Designing a nanobody against a helix-turn-helix protein

Our target is a DNA-binding protein with a helix-turn-helix domain, and the sequence here may be only one domain of it. The site spans strand residues, the end of a helix, a short loop and the C-terminal tail.

The target sequence is: MLKTKSIQVCTVADVLVKTRGNQLQAAKILGIHRGSLFNWIKAGIEKEKLVRVEIHGDFEEKLTVINH

Our starting binder is a 121-residue nanobody: QVQLQESGGGLVQPGGSLRLSCAASGRLFSDDISSWFRQAPGKEREFVAVAIWKDGETFYADSVQGRFTVSRDDAKNTVYLQMNSLKPEDTAVYYCAIVIRREKGPNKEYWGQGTQVTVSA

Structure prediction before any mutation:
Amino acid sequence: MLKTKSIQVCTVADVLVKTRGNQLQAAKILGIHRGSLFNWIKAGIEKEKLVRVEIHGDFEEKLTVINH
Amino acid sequence: QVQLQESGGGLVQPGGSLRLSCAASGRLFSDDISSWFRQAPGKEREFVAVAIWKDGETFYADSVQGRFTVSRDDAKNTVYLQMNSLKPEDTAVYYCAIVIRREKGPNKEYWGQGTQVTVSA
Repeated sequence: MLKTKSIQVCTVADVLVKTRGNQLQAAKILGIHRGSLFNWIKAGIEKEKLVRVEIHGDFEEKLTVINH
Repeated sequence: QVQLQESGGGLVQPGGSLRLSCAASGRLFSDDISSWFRQAPGKEREFVAVAIWKDGETFYADSVQGRFTVSRDDAKNTVYLQMNSLKPEDTAVYYCAIVIRREKGPNKEYWGQGTQVTVSA
């Protein structure tokens, strides 16, 4: 039995691109309150919010905002 | 309240090295998160490096991977960015940002004022 784990970094802006601007979906994927995401977008700082992307076993991603 | 001050920028030839410092006026904790961003003229601010000190994890933008290294000196409350093999495209104002974990209330993010790095023949 082999577990593989890889970790990458992207931005909240990258997640918004993936969800085609759907803020509710993006907040769910990021595991944050949608109000926080709304405020970052309103402030124009989504490119400064870093996301740790943890991939386990090729079928599960866990996304966490690093500088939140 | 924490204040951050970057230093160590300057003019350097291609292939040269610089070490940027980000000195914090307040205390830093082991679970702080340190980041470096840069902004070149006419471009948007971009991610350069991040350190998640609690986990010992560091990550770098593809454009600087293998050339830049983030570190810190806890005794001096200072975060460093070692920049080797510098290229003209590394020319930018470099900013440090630190997220400080708090026992109560939301975490706090602080930014420095920036330090200019110019890589030119």

Residues are numbered sequentially along each chain, not by an antibody scheme. All the structures and effects on binding are computed rather than measured.

The first candidate carries S35I, in the binder's CDR1, where serine only grazes target Leu50. Predicted affinity is about the same, so we keep the starting design. The isoleucine rests against target Leu50 and Asn67, and binder Glu109 gains a hydrogen bond to that asparagine. Added contacts, then, need not bring a predicted benefit.

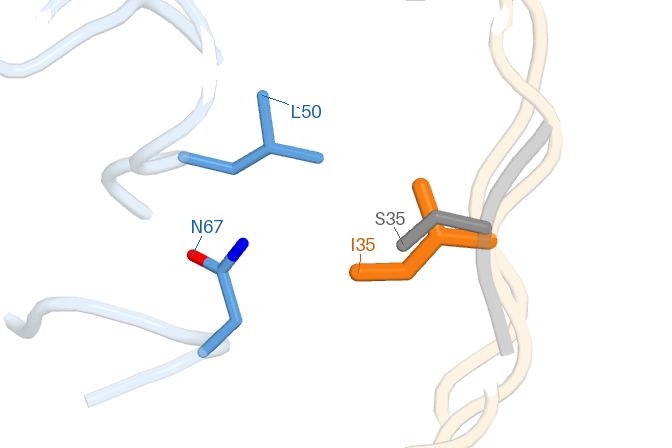
S35I beside target Leu50 and Asn67, with the old side chain gray, the new one orange and target residues blue. In every panel, a dashed line is a polar contact in that particular model; some don't hold up in repeat predictions, and the text doesn't count them.

Next is R101K in CDR3, replacing an arginine that brushes target Ile66. Predicted binding is essentially unchanged, and we leave the substitution behind. The lysine makes no lasting contact, which suggests that the arginine's light touch contributes little.

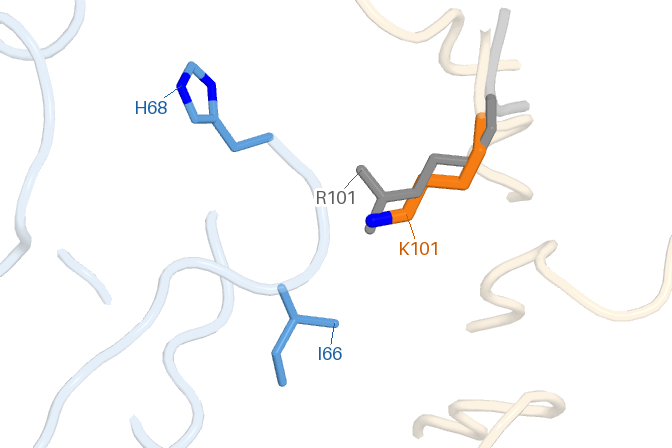
R101K with target Ile66 and His68.

Now we change both positions, with S35H and R101L, where the original residues lightly touch target Leu50 and Ile66, respectively. The pair is predicted to diminish binding greatly. The nanobody can no longer be placed reliably on the target. A bulky polar histidine may fit poorly beside the leucine, but we cannot separate the two substitutions.

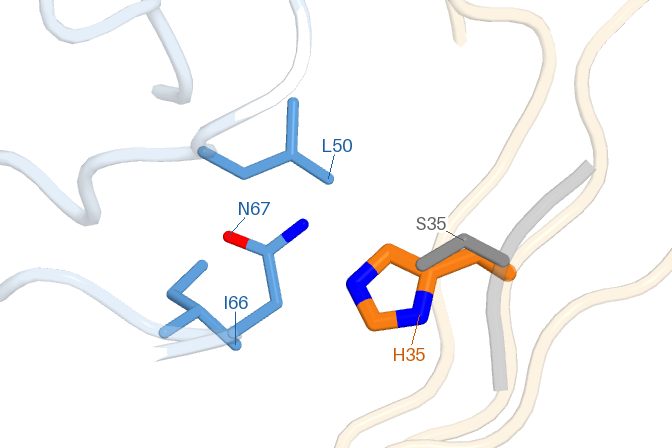
S35H with target Leu50, Ile66 and Asn67.

In CDR2, E57M replaces a glutamate that forms a salt bridge with target Arg52. This is expected to hurt binding. The modelled arrangement is uncertain, but neutral methionine cannot pair with a positive charge, so losing the bridge is the likely cost.

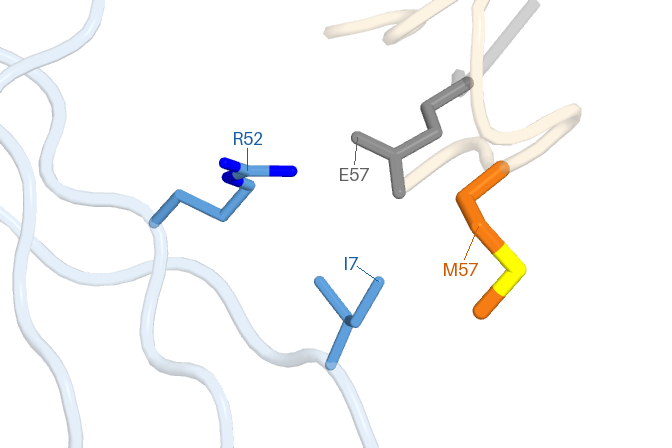
E57M with target Ile7 and Arg52.

Another candidate combines E57P, at that same partner of target Arg52, with F59H, where phenylalanine lies against target Ile7 and Val9. Predicted affinity is much lower, and there is no dependable structure to inspect. Proline removes the charge and constrains the backbone, while histidine brings polarity to a hydrophobic patch. Either could be responsible.

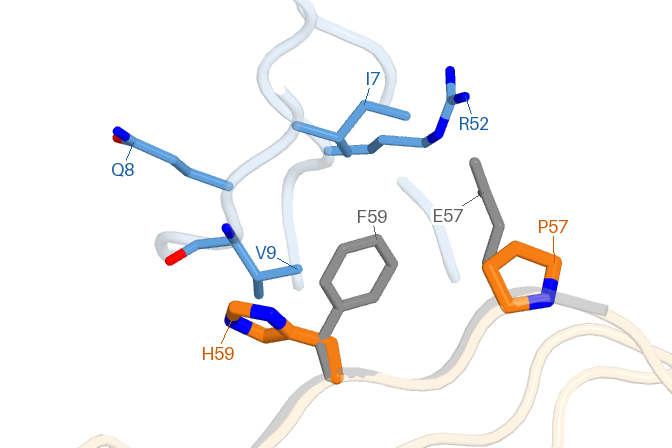
F59H and E57P laid onto the earlier design's pose, with target Ile7, Gln8, Val9 and Arg52.

Back in CDR1, F29S and S34N alter residues that have no consistent contact with the target. The pair makes no appreciable difference to predicted binding and is not kept. Neither new residue engages the target, which probably explains the tolerance.

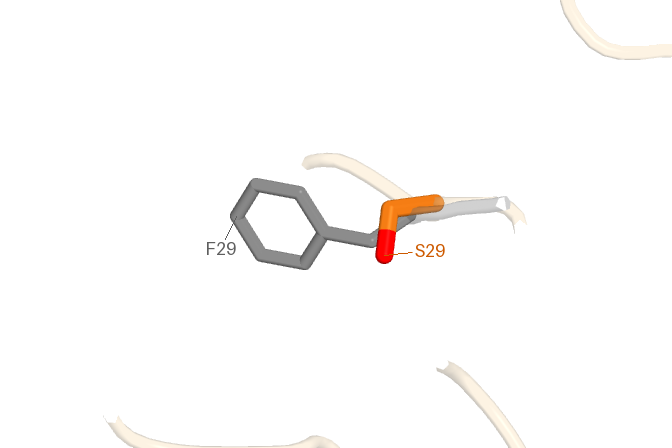
F29S, with no target residue close enough to be drawn.

Still working from the starting design, we try V50W, at a CDR2 valine that sits against target Leu50. This is expected to hurt binding badly. No trustworthy binding geometry emerges. Both side chains are hydrophobic, so size is the likely problem: tryptophan may not fit where valine does.

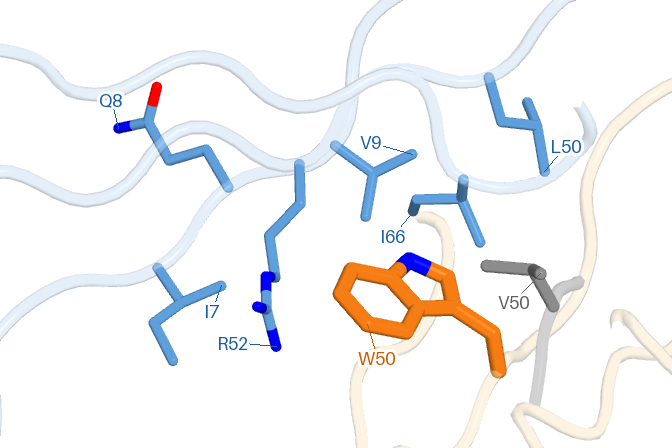
V50W with target Ile7, Gln8, Val9, Leu50, Arg52 and Ile66.

In CDR3, E109H replaces a glutamate that makes a salt bridge with target Lys49. The substitution is predicted to boost binding greatly, and this becomes the best design so far. The histidine hydrogen-bonds to the backbone of target His68, while binder Asn107 loses its own bond to that backbone. Binder Val50 also gains contact with target Ile66. Holding the tail from position 109 may seat it better against the nanobody, outweighing a salt bridge to a flexible lysine.

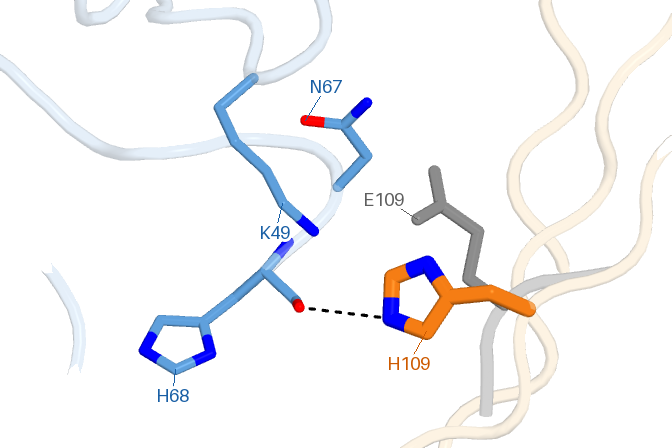
E109H with target Lys49, Asn67 and His68.

Carrying E109H forward, we add S35V and F59V. The serine skims target Leu50, and the phenylalanine covers target Ile7 and Val9. Predicted affinity is far lower. Binder Val35 now packs against the leucine, and binder Asp55 gains a salt bridge to target Arg52, but Val59 reaches only Val9 on the target. Uncovering target Ile7 is a plausible cause, though neither substitution is tested alone.

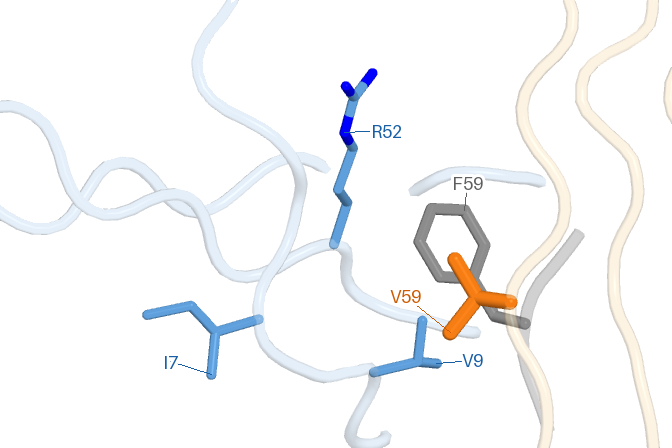
F59V with target Ile7, Val9 and Arg52.

The next candidate pairs V99I and N107S in CDR3, where valine leans on target Asn67 and asparagine now only brushes target His68. Together they are predicted to diminish binding sharply. The complex is too uncertain for its contacts to tell us why, or which substitution matters.

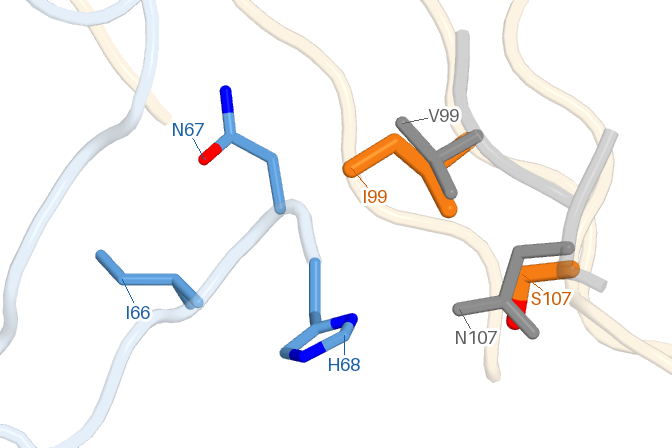
V99I and N107S with target Ile66, Asn67 and His68.

With N107D, we change only that asparagine at the edge of target His68. This is expected to hurt binding a great deal. The aspartate makes no stable contact, and binder His109 loses its backbone hydrogen bond. Since His68 ends the target chain as shown, the new negative charge may repel the terminal carboxylate and unsettle the tail.

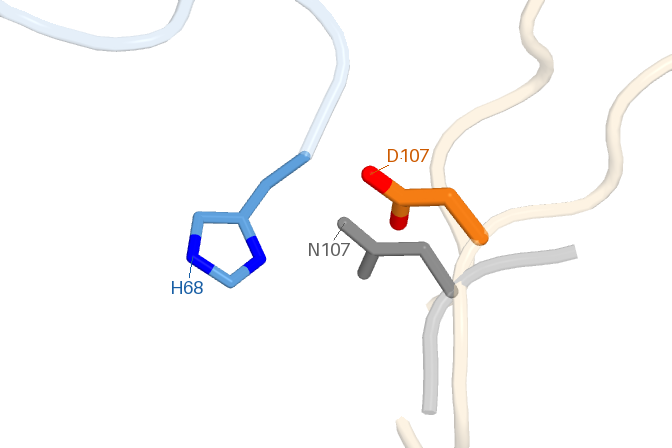
N107D with target His68.

Returning to CDR2, T58I replaces a threonine with no persistent target contact. Predicted affinity is higher, so T58I joins E109H in the best design so far. The isoleucine does not engage the target either, and the contacts leave the gain unexplained. It might steady the strand carrying its neighbours, binder Glu57 and Phe59.

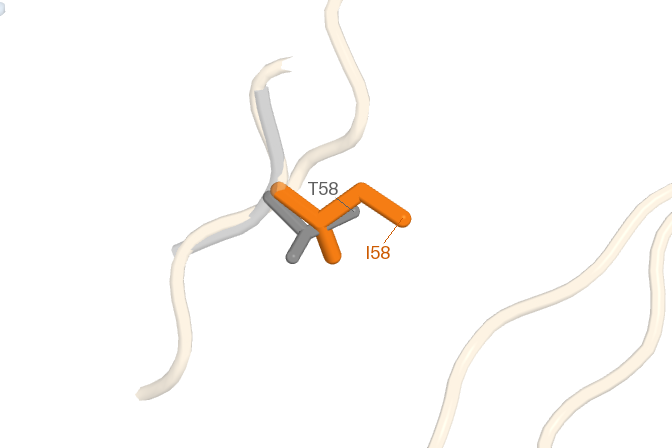
T58I, with no target residue near enough to be drawn.

Now H109E restores the original glutamate in place of the histidine bonded to the backbone of target His68. The reversal is predicted to diminish binding substantially, so histidine stays. The salt bridge with target Lys49 returns and the backbone bond disappears, supporting the idea that holding the tail is the more useful job for this position.

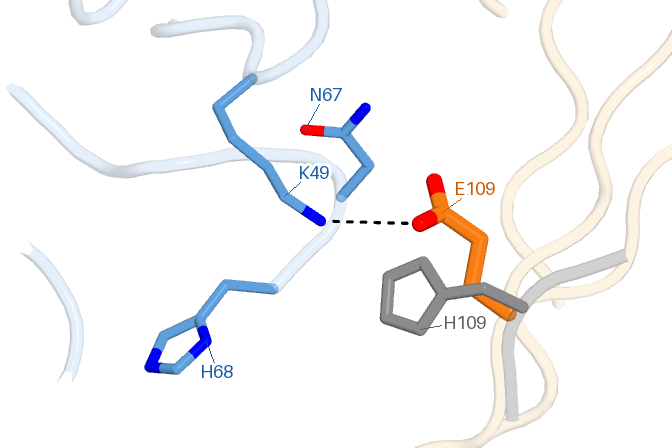
H109E with target Lys49, Asn67 and His68.

In CDR1, I33H changes an isoleucine nestled against target Ile66. Here predicted affinity is much lower. The histidine touches both Ile66 and Asn67 on the target, so lost contact is not the explanation. More likely, a polar ring is a poor substitute for an aliphatic side chain beside an isoleucine.

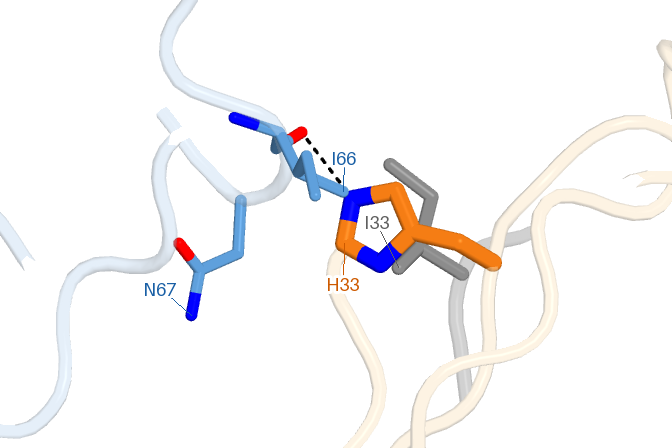
I33H with target Ile66 and Asn67.

We then combine I52Q and F59L in CDR2, where isoleucine meets target Ile66 and phenylalanine meets target Ile7 and Val9. The pair is expected to help binding, and both enter the best design so far. Each new residue keeps the same partners, and binder Glu57 now lies against target Arg52 as well as forming its salt bridge. Leucine may fit the patch more comfortably, and glutamine can pack through its methylene groups, but we cannot credit either alone.

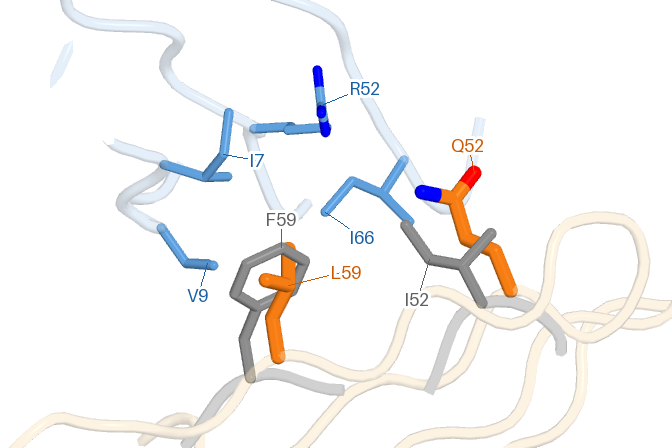
F59L and I52Q with target Ile7, Val9, Arg52 and Ile66.

From there, L59E replaces the leucine resting on target Ile7 and Val9. It is predicted to diminish binding severely, and we keep leucine. Glutamate still reaches both residues, so the likely penalty is pulling a charge out of water and onto a hydrophobic surface.

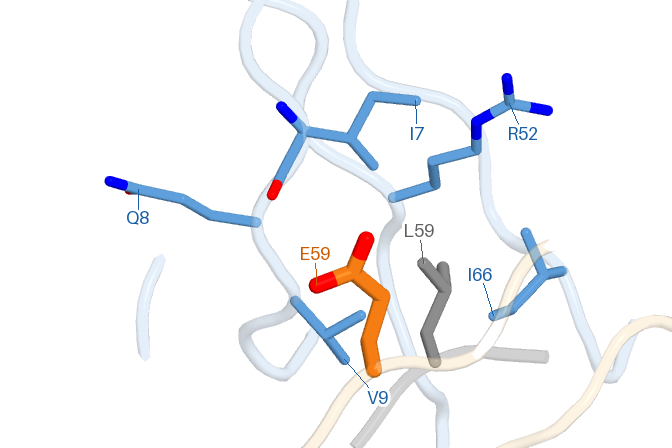
L59E with target Ile7, Gln8, Val9, Arg52 and Ile66.

The best design overall carries I52Q, T58I, F59L and E109H. Its predicted affinity is much higher than at the start, and its interface is modelled with confidence.

Its sequence is: QVQLQESGGGLVQPGGSLRLSCAASGRLFSDDISSWFRQAPGKEREFVAVAQWKDGEILYADSVQGRFTVSRDDAKNTVYLQMNSLKPEDTAVYYCAIVIRREKGPNKHYWGQGTQVTVSA

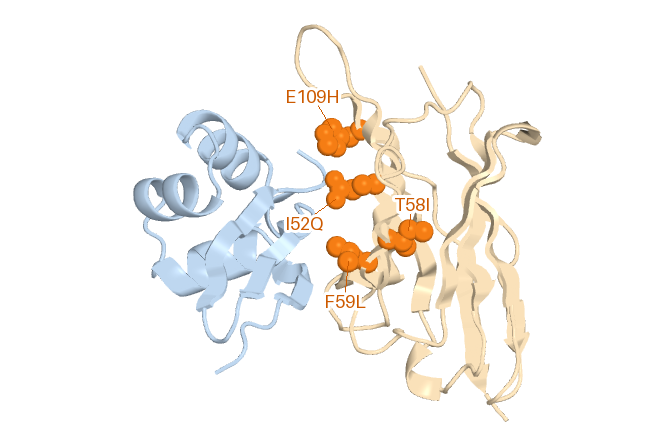
The whole final complex, with the target pale blue, the binder pale orange and side chains that differ from the start as orange spheres.

So what does this target want from a binder? The predictions favor a hydrophobic centre, with binder Leu59 covering target Ile7 and Val9, a compact Val50 against target Leu50 and Ile66, and an aliphatic Ile33 on target Ile66. Binder Gln52 also meets that isoleucine, and binder Val99 rests on target Asn67. Isoleucine is favored at binder position 58, apparently for indirect reasons.

Around that centre, the predictions favor an acidic residue at binder position 57 for target Arg52, and histidine at binder position 109 for the backbone of target His68. The framework takes part too, although no candidate tests it: binder Phe37, Phe47 and Trp111 together cover target Val9, Glu48 and Leu50, while binder Glu44 and Arg45 pair with target Lys47 and Glu48.

On the binder, the predictions argue against great bulk at 50, histidine at 33, losing the charge at 57, and negative charge at 59, 107 or 109. They favor side chains that match their partners in size and chemistry over those that merely add contacts.